The target is a DUF3037 domain-containing protein from Gammaproteobacteria.

Target sequence: MKNLVRYSVIRFMPFAETQEFANVGIVIHAPHIGSVLFKLANKRFSRVTQFFDDLDGQLYANAIEMFWHELQRVQDFAKNMRGKELAAFMDEVTRQREGFLTFSETAVLLTSESLETVLEMLFQQYVGRSFNTKEHRETLRVLI

Starting binder: DDEDYERLLERIQKEHEEDQEYYGNVFEKLLEQGEDDEEKRRQVERMLRYARSGSLIEYMAEYYEERKEEEEEE

All structures and shifts in binding described here are computed predictions, and none has been checked by experiment.

## Candidate 1: positions 12 and 30

The binder changes from I to L at position 12 and L to F at position 30, and the calculation favors the pair. L12 keeps the contacts with the target's R73 and F77. Where L30 reached only the target's Q58, the broader F30 ring also covers D56 and L59, which may explain the gain. Both replacements are carried forward.

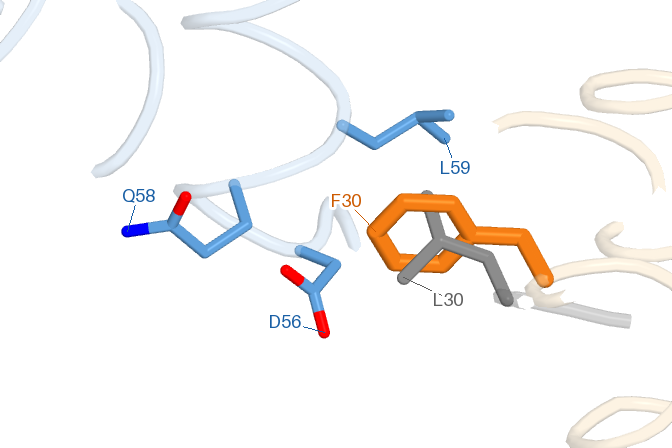
L to F at position 30 beside D56, Q58 and L59, with the old side chain gray, the new one orange and target residues blue. Throughout, dashed lines are the polar contacts of just the one model drawn; the text counts only contacts that most of the models share.

## Candidate 2: positions 23, 47 and 60

Replacing Y with F at position 23, M with A at 47 and M with L at 60 is strongly disfavored, and the binder cannot be placed reliably. Y23 loses the hydroxyl that bonded to the target's E65, while both methionines had filled largely hydrophobic patches. Their separate costs are unknown.

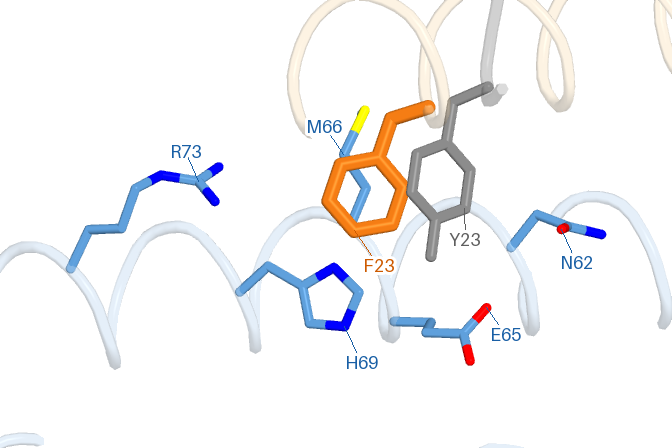
Y to F at position 23, overlaid on the earlier pose near target N62, E65, M66, H69 and R73.

## Candidate 3: positions 19 and 67

D to I at position 19 with R to H at 67 is disfavored. D19 had a hydrogen bond to the target's H69 and a salt bridge to R73, and R67 paired with target E85. These links vanish and the binder docks differently, suggesting that the charges help set its position.

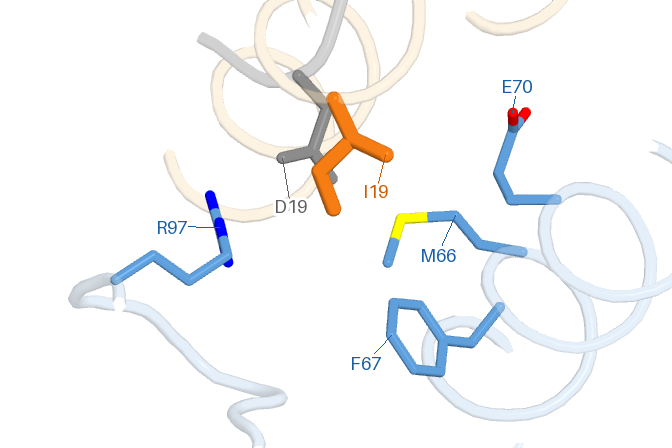
D to I at position 19 near target M66, F67, E70 and R97, with the old binder overlaid on the new pose.

## Candidate 4: positions 23 and 39

The calculation heavily disfavors Y to K at position 23 combined with E to L at 39, and finds no dependable binding arrangement. The Y23 ring lay across the target's N62, E65, M66 and H69, a surface that flexible lysine probably covers poorly. Losing E39, beside target F15, may also contribute.

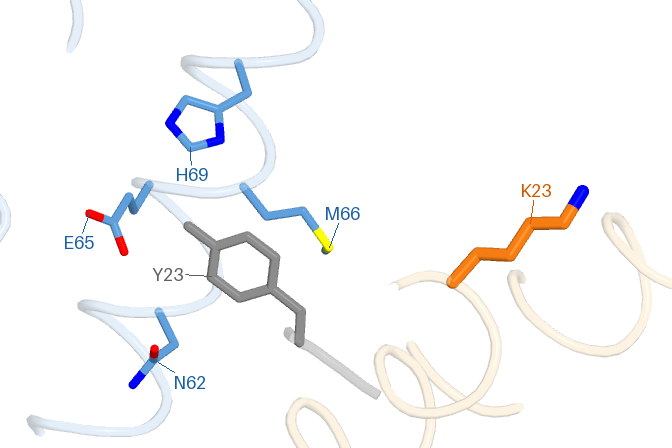
Y to K at position 23, superimposed on the earlier pose beside target N62, E65, M66 and H69.

## Candidate 5: positions 27 and 50

F to M at position 27 and Y to F at 50 are together strongly disfavored. M27 still meets the target's L59 and N62, and F50 lies against F100 and L101, but both let go of M66. Uncovering that hydrophobic target side chain is a plausible cost.

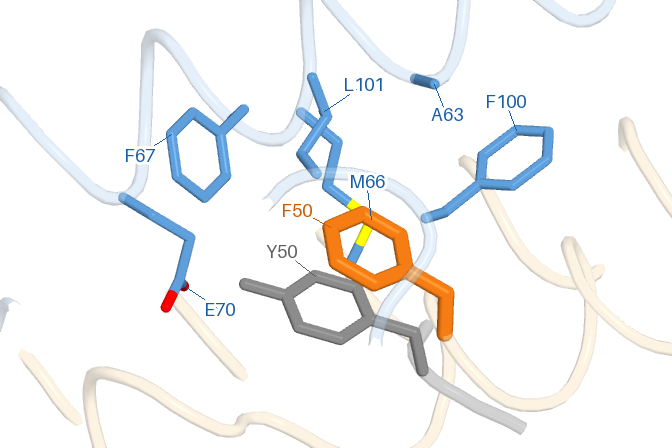
Y to F at position 50 among target A63, M66, F67, E70, F100 and L101.

## Candidate 6: positions 5 and 12

With Y to F at position 5 and L to G at 12, the design is disfavored. F5 keeps the target's F77 and adds M81, but G12 gives up F77 and only grazes R73. Glycine leaves a gap and tends to destabilize helices, which likely outweighs the added contact.

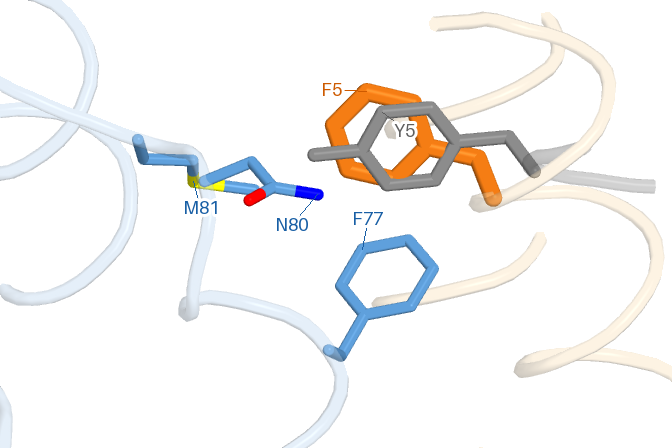
Y to F at position 5 next to target F77, N80 and M81.

## Candidate 7: positions 23, 59 and 60

This candidate takes Y to F at position 23, Y to E at 59 and M to E at 60, and is disfavored by a wide margin. Y59 and M60 had covered the target's V74, F77, F89 and V93 between them. Neither glutamate holds a lasting contact, and the binder relocates, taking F23 to target E70 and V93. Charge seems ill suited to this oily patch.

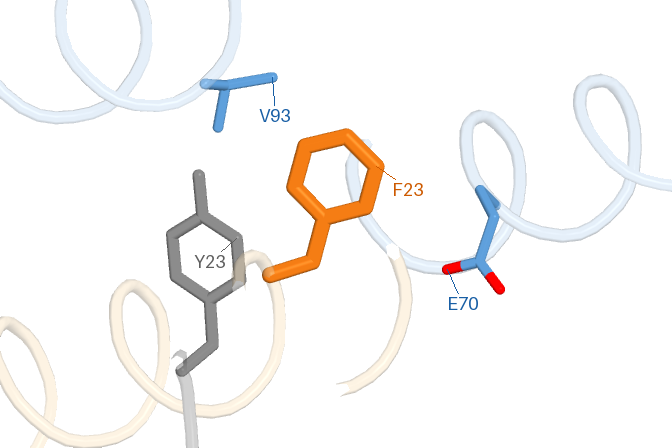
Y to F at position 23 near target E70 and V93, with the old binder superimposed on the new pose.

## Candidate 8: positions 23, 27 and 44

Y to F at position 23, F to K at 27 and V to L at 44 leave the design sharply disfavored, with its placement uncertain. F27 and V44 both rested against the target's L59. A charge and extra bulk there could disturb the fit, as could losing the bond from Y23 to target E65.

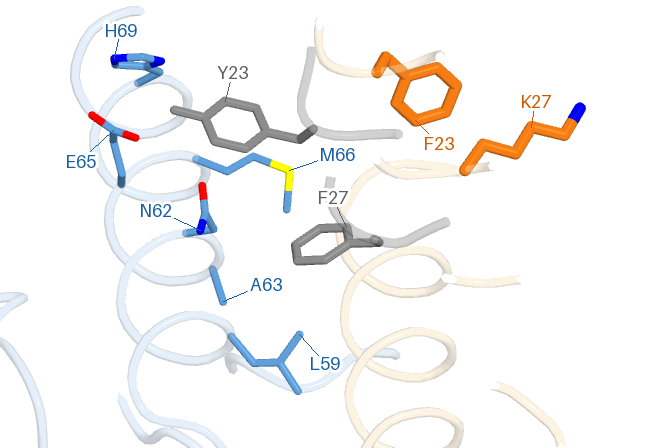
Y to F at position 23 and F to K at 27, overlaid on the earlier pose near target L59, N62, A63, E65, M66 and H69.

## Candidate 9: positions 39 and 43

E to K at position 39 and Q to A at 43 are favored by the calculation. E39 sat near the target's acidic E17 and D54, so lysine probably relieves repulsion while still touching F15. The smaller A43 also retains F15, and the binder's K40 gains a hydrogen bond to the backbone of target D54. This becomes the best design so far.

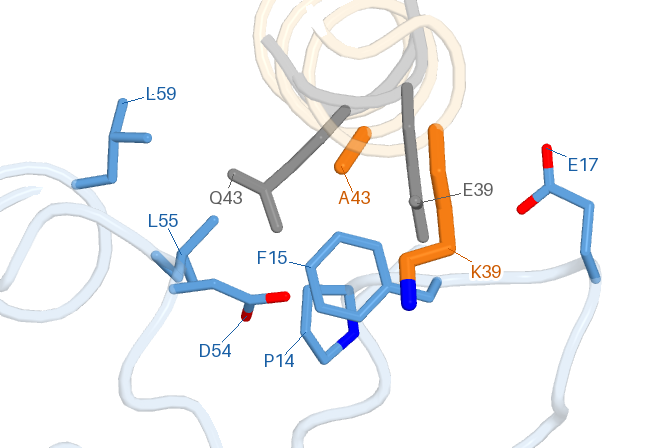
E to K at position 39 and Q to A at 43, with target P14, F15, E17, D54, L55 and L59.

## Candidate 10: positions 8 and 56

The calculation strongly disfavors L to F at position 8 with L to D at 56, and yields no trustworthy complex. L8 touched the target's D76, while L56 nestled against V74 and V93. Burying an acid between those valines is the likelier problem.

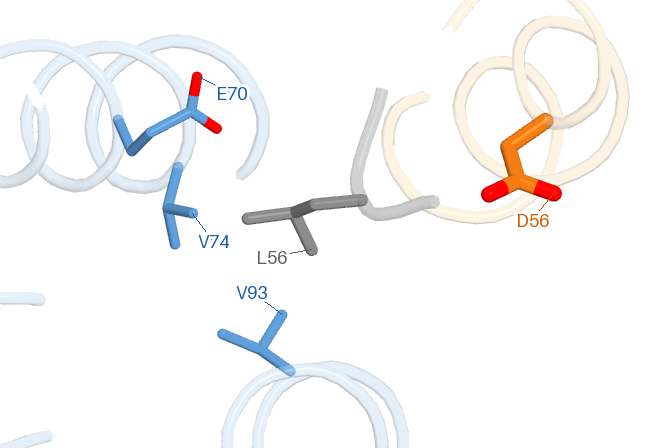
L to D at position 56, placed on the earlier pose beside target E70, V74 and V93.

## Candidate 11: positions 15, 19 and 42

Changing E to Q at position 15, D to Y at 19 and R to T at 42 is heavily disfavored. The salt bridges from D19 to the target's R73 and from R42 to its E17 disappear. The binder slides, and Q15 and Y19 bond to the target backbone at F100 and L101, apparently a poor exchange.

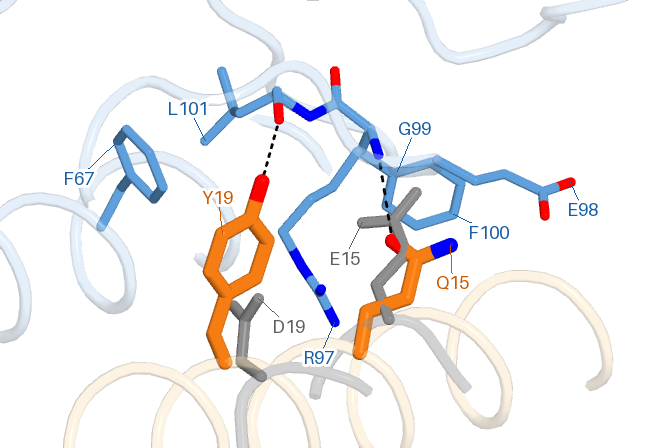
D to Y at position 19 and E to Q at 15 near target F67 and R97 through L101, with the old binder overlaid on the new pose.

## Candidate 12: positions 19 and 42

D to H at position 19 plus R to L at 42 is also strongly disfavored. The same salt bridges go, and the binder settles elsewhere, with H19 merely brushing the target and L42 finding no regular partner. This again suggests that charge pairing guides docking.

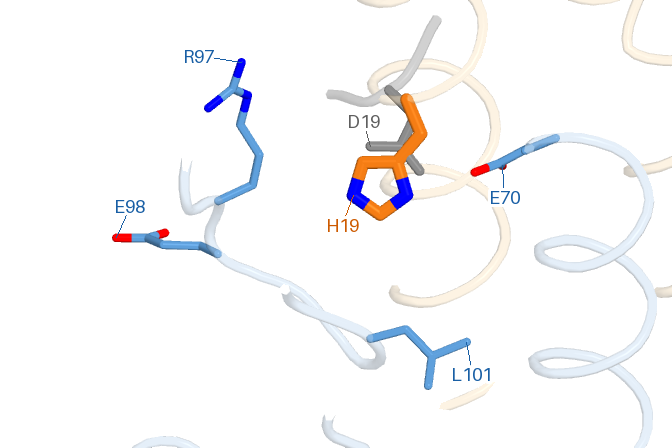
D to H at position 19 near target E70, R97, E98 and L101, with the old binder laid over the new pose.

## Candidate 13: positions 39 and 44

K to I at position 39 and V to I at 44 are neither favored nor disfavored. I39 keeps the target's F15 and adds E17, while I44 meets L59 as valine did. Position 39 may therefore need the absence of an acid more than a positive charge. Neither replacement is kept.

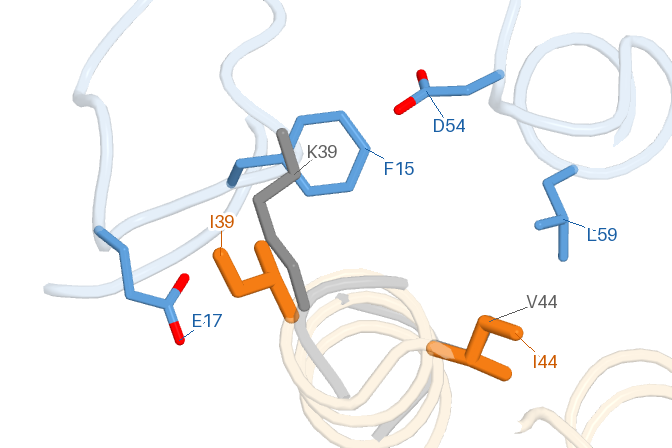
K to I at position 39 and V to I at 44, beside target F15, E17, D54 and L59.

## Candidate 14: positions 5, 30 and 47

The calculation favors Y to L at position 5, F to Q at 30 and M to A at 47. L5 stays on the target's F77, though without tyrosine's backbone bond, and Q30 trades ring contacts for a hydrogen bond to D56. A47 loses target F12 but keeps L59 and F100. Its small size may let the helix sit closer, since the binder's Y50 now bonds to the backbone of target F67. All three enter the best design so far.

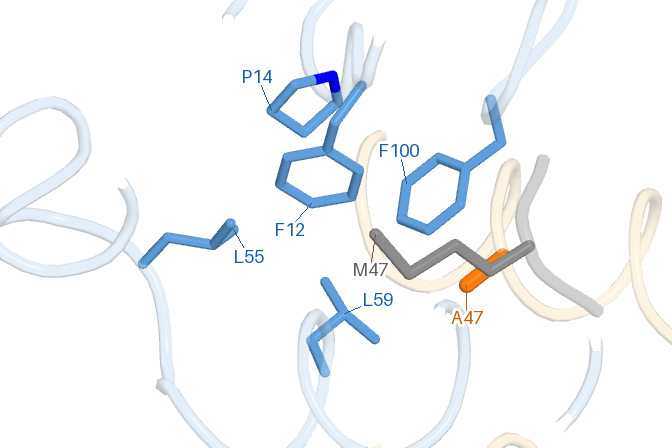
M to A at position 47 among target F12, P14, L55, L59 and F100.

## Candidate 15: positions 50 and 60

Y to H at position 50 with M to L at 60 is disfavored. H50 preserves a hydrogen bond to the target's E70 but loses A63, F100, L101 and the F67 backbone bond. L60 holds target F77 and F89 but not R73 or V74. Both side chains appear too short for their sites.

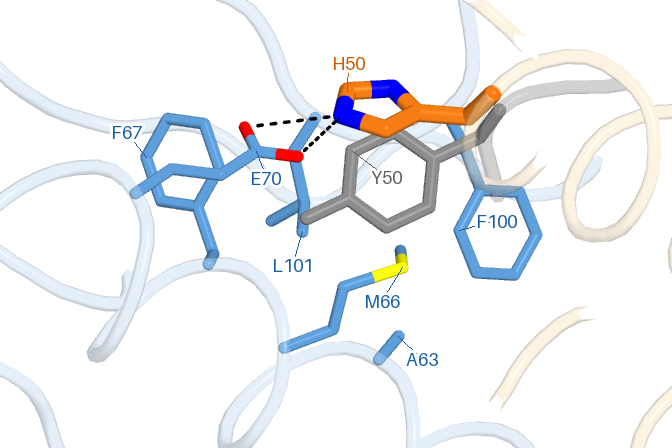
Y to H at position 50 among target A63, M66, F67, E70, F100 and L101.

## Candidate 16: positions 19 and 46

The pairing of D to Y at position 19 and R to L at 46 is strongly disfavored. Y19 still bonds to the target's H69 but forfeits the R73 salt bridge. R46 donated hydrogen bonds to the target backbone at M13, P14 and G99, which leucine's side chain cannot do, and L46 retains only F100.

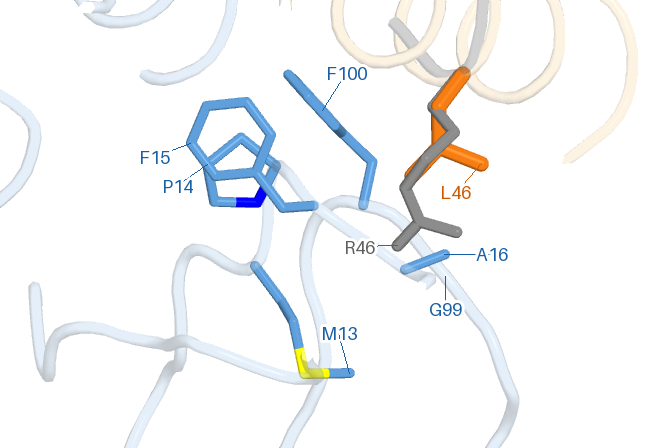
R to L at position 46 beside target M13, P14, F15, A16, G99 and F100.

## What the target wants

Candidate 14 is the best overall, with a confidently modelled interface and far better predicted binding than the start.

Final binder: DDEDLERLLERLQKEHEEDQEYYGNVFEKQLEQGEDDEKKRRAVERALRYARSGSLIEYMAEYYEERKEEEEEE

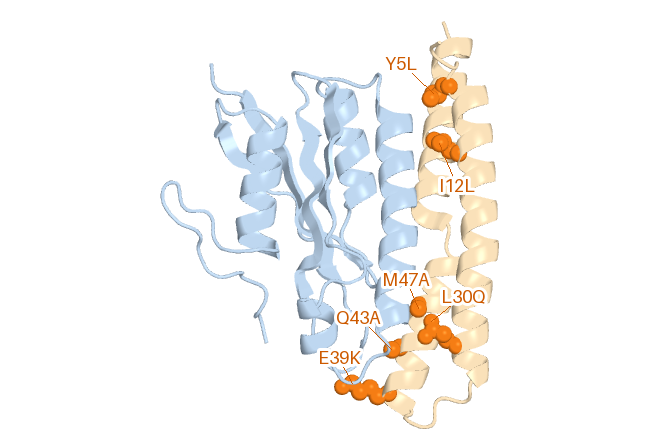
The final complex, with the target pale blue, the binder pale orange and side chains that differ from the start as orange spheres.

The predictions favor hydrophobic coverage of the target's V74, F77, F89 and V93, supplied by binder L5, L12, L56, Y59, M60 and Y63. In the middle, they favor aromatic rings at binder positions 23, 27 and 50, around target N62 and M66, with tyrosine hydroxyls at 23 and 50 reaching target E65 and E70. Alanine suits positions 43 and 47.

Polar anchors complete the modelled interface: binder D19 with target H69 and R73, R42 with E17, R67 with E85, Q30 with D56, and R46 with the loop backbone.

The predictions argue against removing the charges at binder positions 19, 42 and 46, placing acids at 39, 56, 59 or 60, using glycine at 12, or replacing the central rings. Because every candidate combines replacements, each single-position preference remains an inference.